# Fitting a nanobody to a DUF4160 protein

A phenylalanine sat on a helical stretch of a bacterial DUF4160 domain-containing protein, its nonpolar ring close to leucines, a glutamate and an arginine. That protein was the target for a nanobody of 123 residues.

Target sequence: MPKVSEFLGISVYVYYEDHPPPHFHVVYSGDEAVILIDHLRVTRGRLPPRVFGLVLEWAFQHRLELGEVWRQAQAFEPLTRIPPLE

Starting nanobody: EVQLVESGGGLVQAGGSLRLSCAASGFTVRTALMGWYRQAPGKQRVVVASITRGGSTGYSNSVKGRFTISRDNAKNTVYLQMNSLKPEDTAVYYCAKLDYYGSDWDNDTKFYWGQGTQVTVSS

The two are predicted to dock like this:
């Protein structure tokens, strides 16, 4: 699984050739969520409330980078790493 | 009812400065994840700056070092100080609030947007 960022025990992944709409995966301990890039809405899974807040803060900052990484994944290109939560 | 009203946009020469304001009502800015986005003609709306509930700030690479987000809790207002402006900064700037909900059963989100304020930077 291509990991595109990691911070505070949270891992963020974007998969090659995944189905639209554009999304990313978040793993924290035993929890996982799938989040849409454009709306930052959870479509599958869930995260503890504090972790969800941290992920949304990070994604809110990096929405453009997430979109580019999604494009890279759809084009089967090397994925750009996204900076961790500041 | 959540409302966000941007102001402070205008025409400015390259190298100049502007300060945008986002007056908020229906919630307290101190307890919200707030940000500034911008949309250039023909482009998608992209993040410029963000401020967390705890006051931590983040910036896109294109504005880091030139723009500063801040908030005034007494006025319930979020600001974007824009220095060293470039023609590439020309866009409609939007104030944004991101709400999220966490529970044992669900995580949910909602964006709120202001009407936008035009910033035009001439060369």
């Amino acid at each position: 699984m291509p990991k595109v960022s990691e911070f505070l025990g949270i891992s963020v992944y974007v998969y090659y050739e995944d189905h639209p709409p554009p999304h990313f995966h978040v793993v924290y301990s035993g929890d996982e969520a799938v989040i849409l890039i454009d709306h930052l809405r959870v479509t599958r899974g869930r995260l503890p409330p504090r972790v969800f807040g941290l992920v949304l803060e990070w994604a809110f900052q990096h929405r453009l980078e997430l979109g580019e990484v999604w494009r890279q994944a759809q084009a089967f290109e090397p994925l750009t790493r996204i900076p961790p939560l500041e | 009812e959540v409302q966000l009203v941007e102001s402070g946009g205008g025409l400015v020469q390259a190298g100049g400065s502007l300060r945008l304001s986002c007056a908020a009502s229906g919630f307290t800015v101190r307890t919200a994840l707030m940000g500034w986005y911008r949309q250039a003609p023909g482009k998608q709306r992209v993040v410029v700056a963000s401020i967390t509930r705890g006051g931590s700030t983040g910036y896109s690479n294109s504005v880091k070092g030139r723009f500063t987000i801040s908030r005034d809790n007494a006025k319930n207002t979020v600001y974007l100080q824009m220095n060293s402006l470039k023609p590439e900064d020309t866009a409609v700037y939007y104030c944004a609030k991101l709400d999220y909900y966490g529970s044992d059963w669900d995580n949910d989100t909602k964006f709120y947007w202001g009407q936008g304020t035009q910033v035009t930077v001439s060369s």

Every structure and binding outcome here was computed, and none was measured. Residues are numbered sequentially along each chain, without an antibody numbering scheme. All substitutions were in the binder, and each candidate was built on and compared with the running best, initially the starting nanobody.

## CDR2 and the far end of CDR3

Introducing G58I brought a decline in predicted binding. A flexible CDR2 glycine became a bulky, branched residue, but neither the starting nanobody nor this candidate could be placed reliably on the target, so contacts offered no explanation.

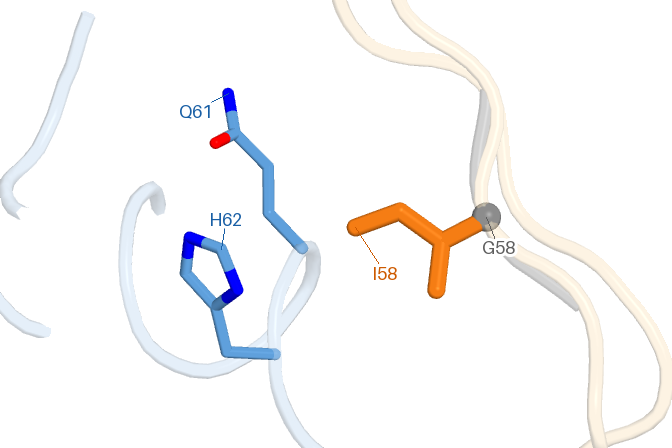
G58I near target Q61 and H62, with the old binder laid onto the new pose, the old side chain in gray, the new in orange and target residues in blue. Only one of the repeated predictions is pictured each time, with dashes for its possible hydrogen bonds; some don't hold up in repeat predictions, and the text doesn't count them.

Swapping in T109W left the nanobody a weaker predicted binder. This put a large indole in place of a small CDR3 threonine. The binding mode remained uncertain, and the starting nanobody stayed the running best.

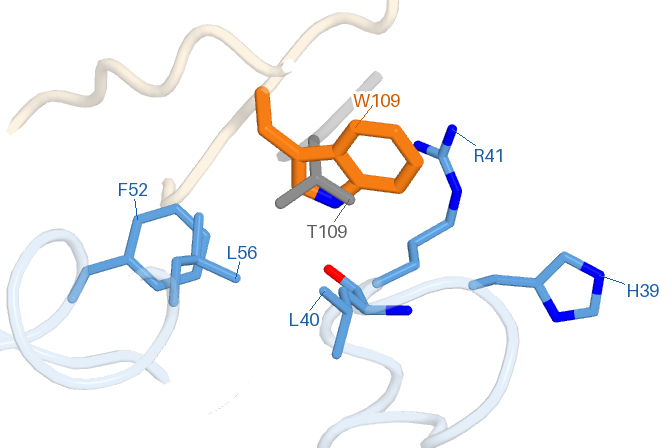
T109W beside target L40, F52 and L56.

F111Y greatly improved predicted binding. The nanobody now had a well-defined pose, in which this CDR3 tyrosine rested against target H39 and hydrogen-bonded to target R63. Tyrosine adds only a hydroxyl to phenylalanine, so a ring with a polar tip probably suited these polar neighbours. The substitution was carried forward.

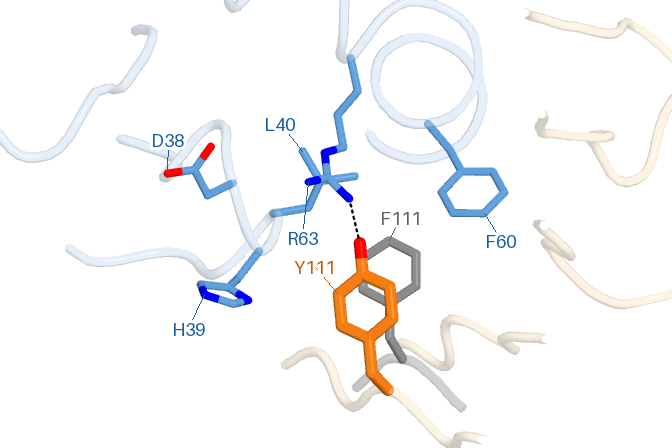
F111Y among target H39, F60 and R63.

The verdict on Y111R was a far worse predicted binder. The tyrosine's contacts with target H39 and R63 gave way to an uncertain pose. Arginine lacks the ring and would bring positive charge near target R63, either of which may have hurt.

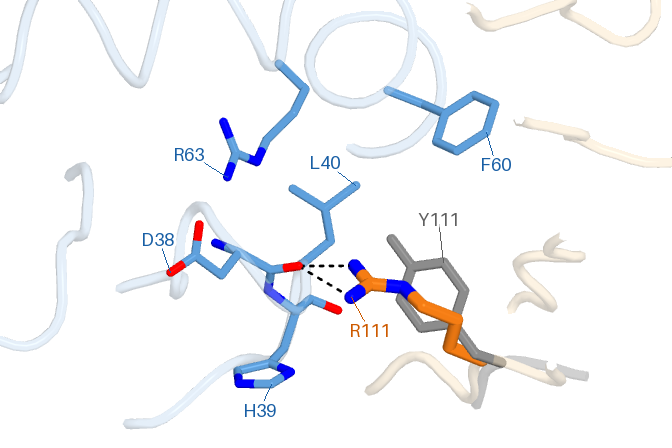
Y111R near target D38, H39 and R63.

## CDR3 and CDR1 along the target helix

The candidate carrying L98K and Y101M, both in CDR3, fell far below the running best in predicted binding. Binder L98 had nestled against target L40 and F60, while binder Y101 only grazed target F52. No dependable pose remained. Placing a charge in a hydrophobic contact was a plausible cause, though the two substitutions were not separated.

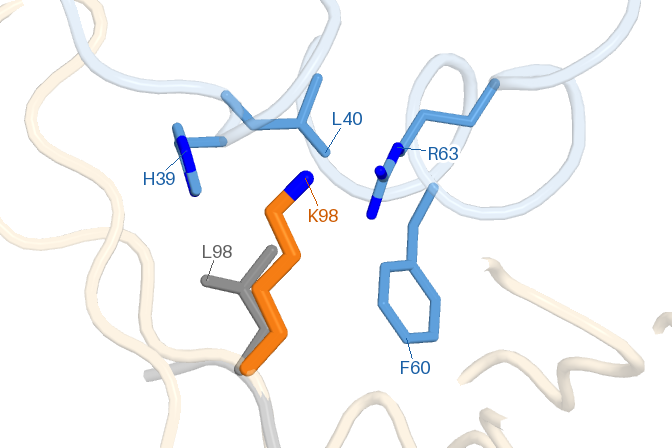
L98K near target L40 and F60, with the variant laid onto the earlier design's pose.

Introducing S103Q produced no real shift in predicted binding. The CDR3 serine had brushed target R46, L47 and P49, and glutamine brushed only P49. Binder W105 gained packing against target residues 46 to 48, while binder D104 lost its backbone hydrogen bond to target R46 and binder T109 its packing against target L40. These changes may have cancelled out, and serine stayed.

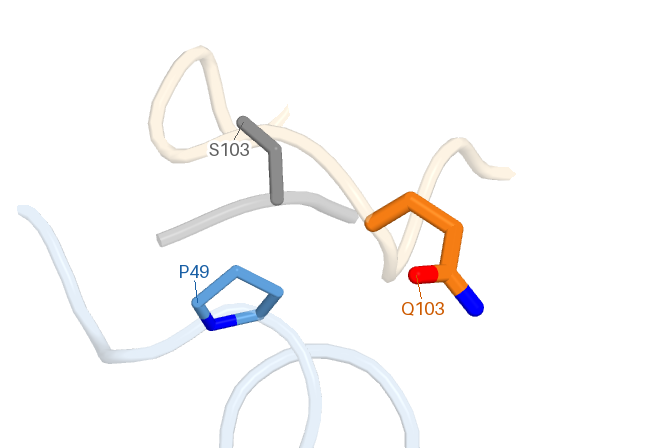
S103Q beside target P49, with the old binder laid onto the new pose.

Swapping in L33Y and Y100R left a much weaker predicted binder. In the running best, L33 of CDR1 lay against target L56, E57 and F60, and Y100 of CDR3 covered target F52, G53 and L56. The candidate had no trustworthy pose. Extra bulk at the first position or charge at the second could have disrupted this largely nonpolar fit.

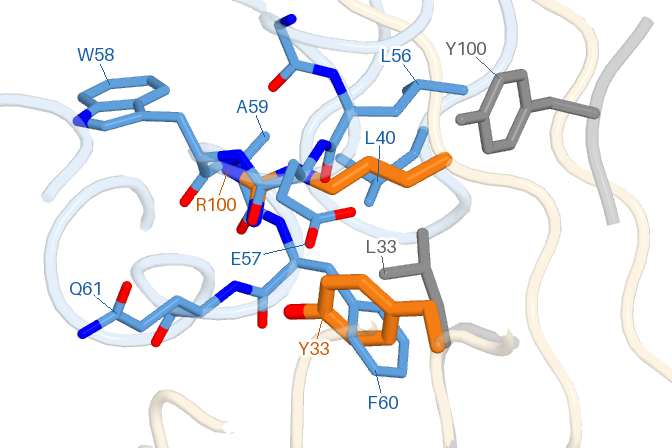
L33Y and Y100R near target L56, E57 and F60, with the variant laid onto the earlier design's pose.

Y100W had essentially no effect on predicted binding and was not kept. Tryptophan covered target F52, G53 and L56 just as tyrosine had. Glycine leaves a shallow spot on a helix, and this one apparently accommodated either flat ring.

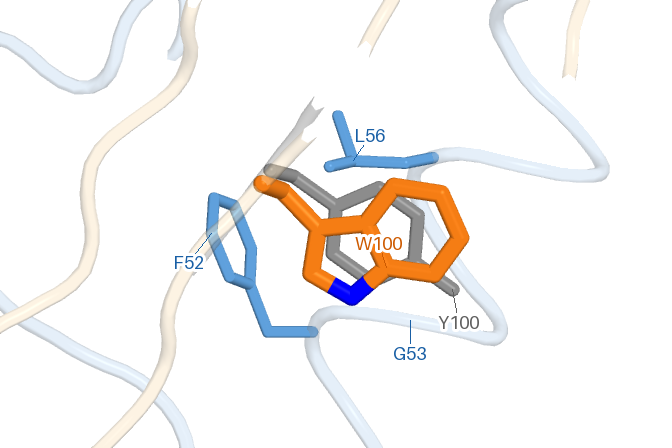
Y100W against target F52, G53 and L56.

## CDR3 at the target loop and the start of the helix

For T109V, the prediction was a worse binder. Threonine had touched target L40 and L56 and hydrogen-bonded to the backbone of L40. Valine, similar in shape but without a hydroxyl, lost that bond while adding contact with target R41 and F52. The hydrogen bond seemed to be worth more than the extra packing.

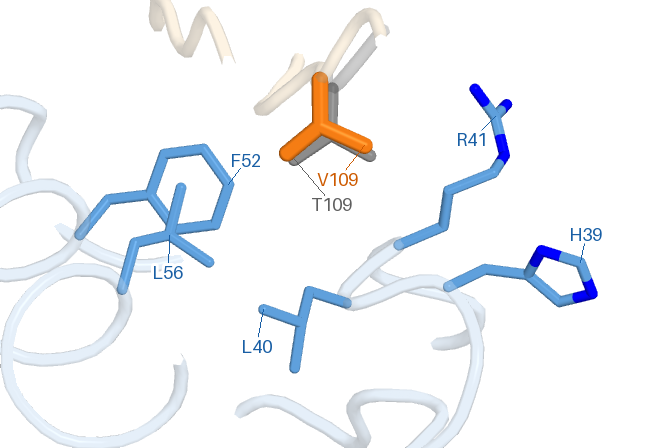
T109V among target L40, R41, F52 and L56.

The candidate carrying W105D matched the running best in predicted binding and was set aside. Both side chains only skimmed target R46. Aspartate formed no salt bridge there, a reminder that neighbouring opposite charges need not pair.

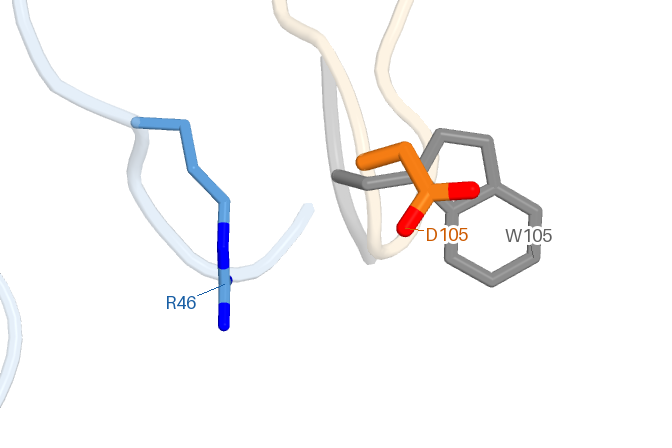
W105D beside target R46.

Introducing G102A gave an improvement in predicted binding. Glycine had scarcely reached target P49 and F52, whereas alanine sat against both, and binder T109 also gained contact with target F52. The added methyl group probably filled a small hydrophobic gap. G102A joined F111Y in the running best.

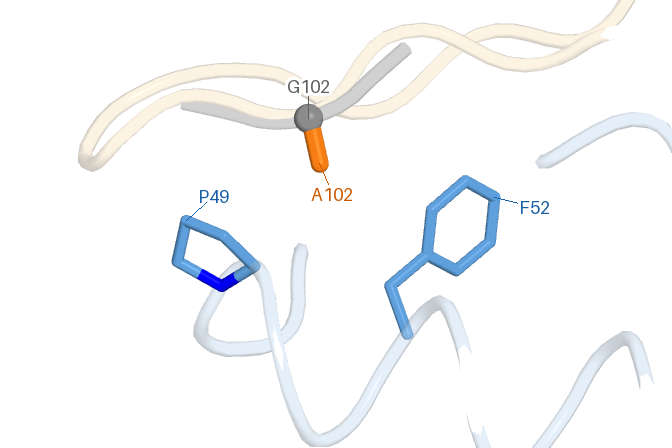
G102A beside target P49 and F52.

## The CDR2 and CDR3 sides of the interface

Swapping in S56T and A102L left the nanobody a weaker predicted binder. In CDR2, threonine kept serine's hydrogen bond to target E86 and added contact with target Q61. Leucine kept alanine's contact with target P49 but lost target F52. Some contacts formed elsewhere, but binder L33 parted from target L56, and binder T52 from target E57. Leucine may have been too large for the gap, although the threonine could also have contributed.

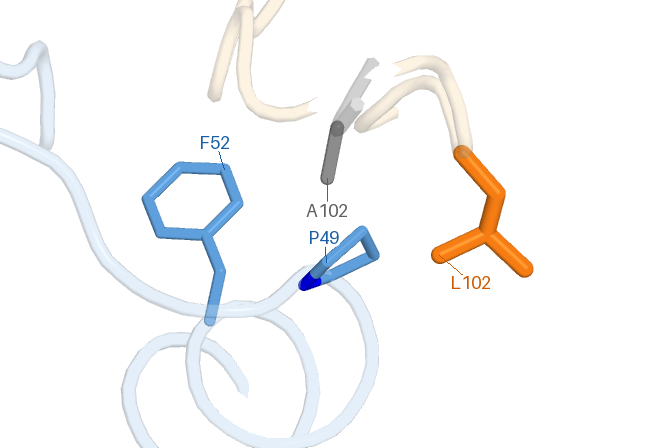
A102L beside target P49 and F52.

T52I with D104E made no appreciable difference to predicted binding, and neither was kept. In CDR2, isoleucine preserved threonine's packing against target E57 and Q61 but lost its hydrogen bond to E57, as did the backbone of binder G54. In CDR3, residue 104 still bonded to target R46 through its own backbone, which may explain why a longer side chain was tolerated.

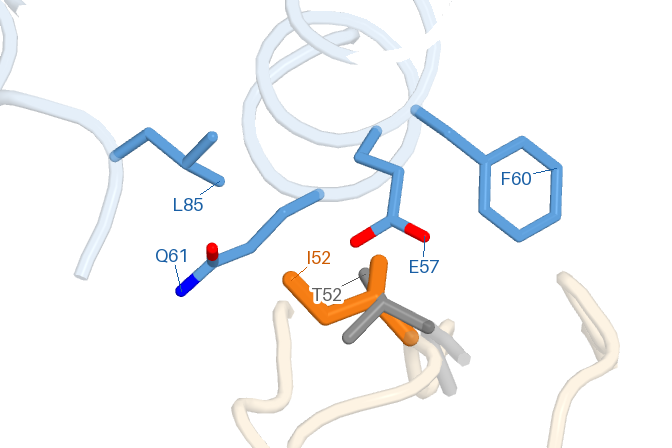
T52I near target E57, F60 and Q61.

The verdict on L98Y with N107Y was a much poorer predicted binder. Binder N107 had lain against target V42, R46 and F52 and hydrogen-bonded to the backbone of target L47; tyrosine kept only the V42 and F52 contacts. The pose shifted, taking binder residue 98 from target L40 and F60 to P49, F52, G53 and L56. Despite new contacts elsewhere, binder framework residues Y37 and V47 lost their hold on target R63. One or both rings probably could not fit the earlier arrangement.

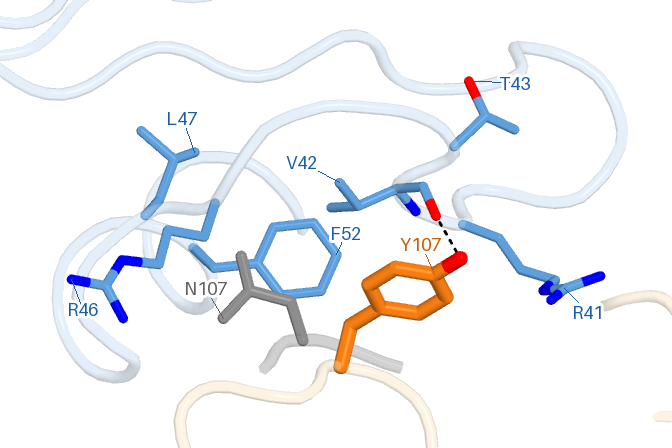
N107Y among target V42, R46, L47 and F52.

The candidate carrying L98I alone greatly underperformed the running best in predicted binding. Leucine had fitted against target L40 and F60, but with isoleucine no reliable pose emerged. The two are hydrophobic isomers, so the position of the branch probably mattered, either for packing or for the shape of CDR3.

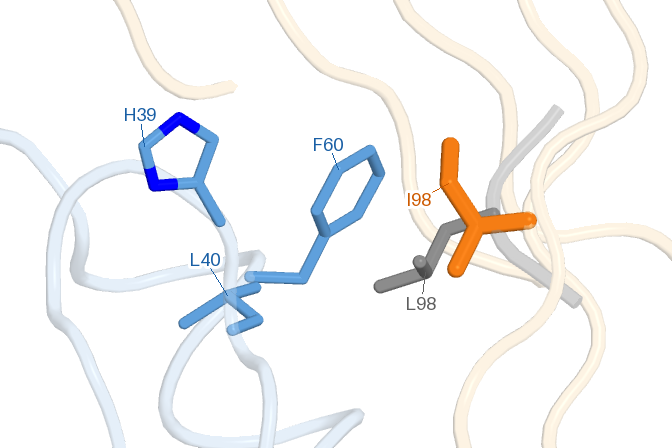
L98I near target H39, L40 and F60.

Introducing T52I by itself brought no clear shift in predicted binding. Packing against target E57 and Q61 again survived, while the hydrogen bonds from binder residues 52 and 54 to target E57 disappeared. Those bonds appeared dispensable, perhaps because nonpolar contact compensated. Threonine stayed.

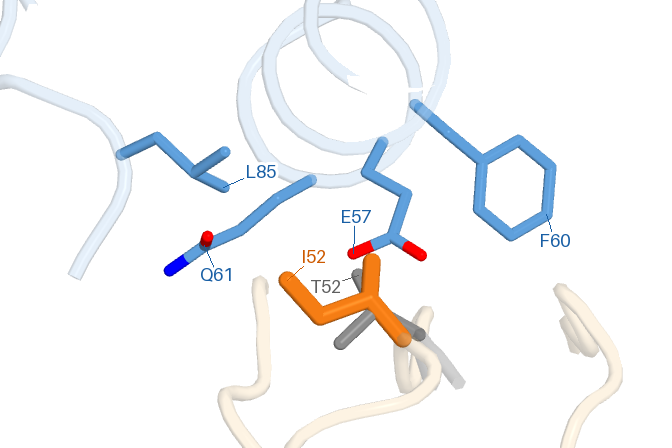
T52I beside target E57 and Q61.

Swapping in S56G and D106V made the nanobody a stronger predicted binder, and both were carried forward. In CDR2, glycine gave up serine's hydrogen bond to target E86 and only grazed target Q61. In CDR3, aspartate had brushed target R46, while valine made no consistent contact. Binder Y111 also lost its hydrogen bond to target R63, so that bond was apparently not essential here. The contacts did not explain the gain, and neither substitution could be credited alone.

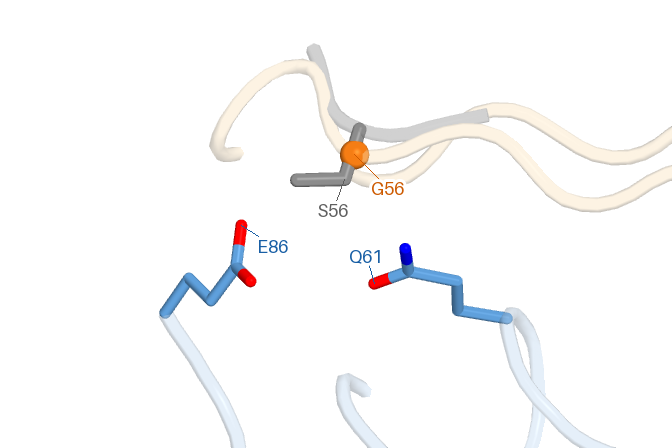
S56G near target Q61 and E86.

W105D, tried on this new running best, again left predicted binding about the same and was not kept. Old and new side chains made only glancing contact with target R46, as expected of a position at the rim of the interface.

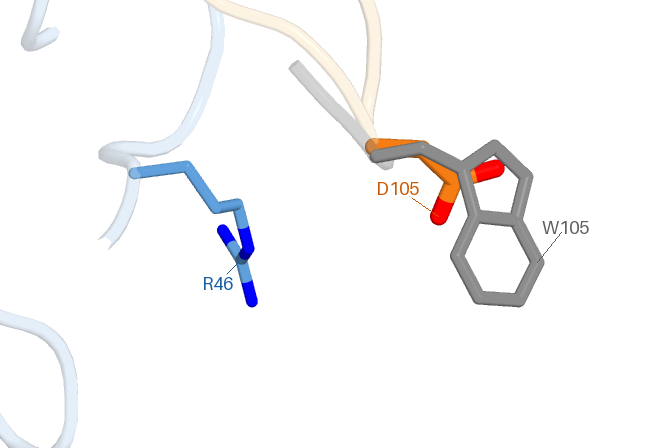
W105D next to target R46.

## The whole interface

The best design overall carried S56G, G102A, D106V and F111Y. It had a well-defined modelled interface and was predicted to bind far better than the starting nanobody.

Final sequence: EVQLVESGGGLVQAGGSLRLSCAASGFTVRTALMGWYRQAPGKQRVVVASITRGGGTGYSNSVKGRFTISRDNAKNTVYLQMNSLKPEDTAVYYCAKLDYYASDWVNDTKYYWGQGTQVTVSS

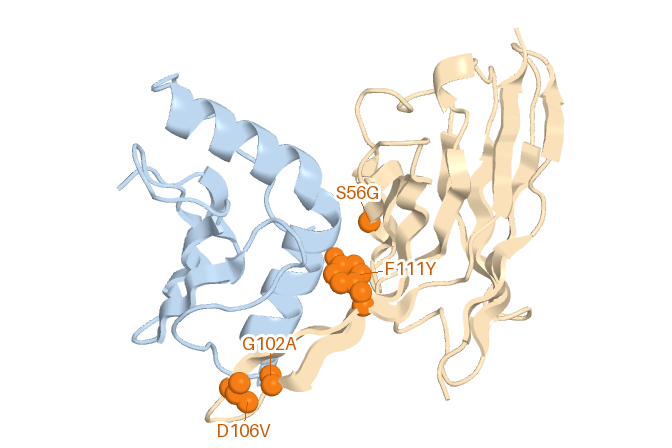
The final complex, with the target in pale blue, the binder in pale orange and side chains that differ from the start as orange spheres.

The predictions favored a closely fitted nonpolar surface over target L40, P49, F52, L56 and F60. On the binder, that meant leucine specifically at 98, tyrosine or tryptophan at 100 and a small alanine at 102, with L33 alongside. Tyrosine at 111, against target H39, was strongly preferred to phenylalanine or arginine.

Around this core, the favored designs used short polar side chains, binder T109 and N107, to hydrogen-bond to the target backbone at L40 and L47. Binder R53 formed a salt bridge with target E57 and binder Y37 bonded to target R63, though neither was varied. Binder positions 52, 103, 104 and 105 tolerated the changes tried, and G56 and V106 were favored as a pair.

The predictions argued against changing binder L98 or replacing T109 with a nonpolar residue. Less firmly, because these came in paired substitutions, they also argued against a positive charge at binder position 100 and extra bulk at 33, 102 or 107.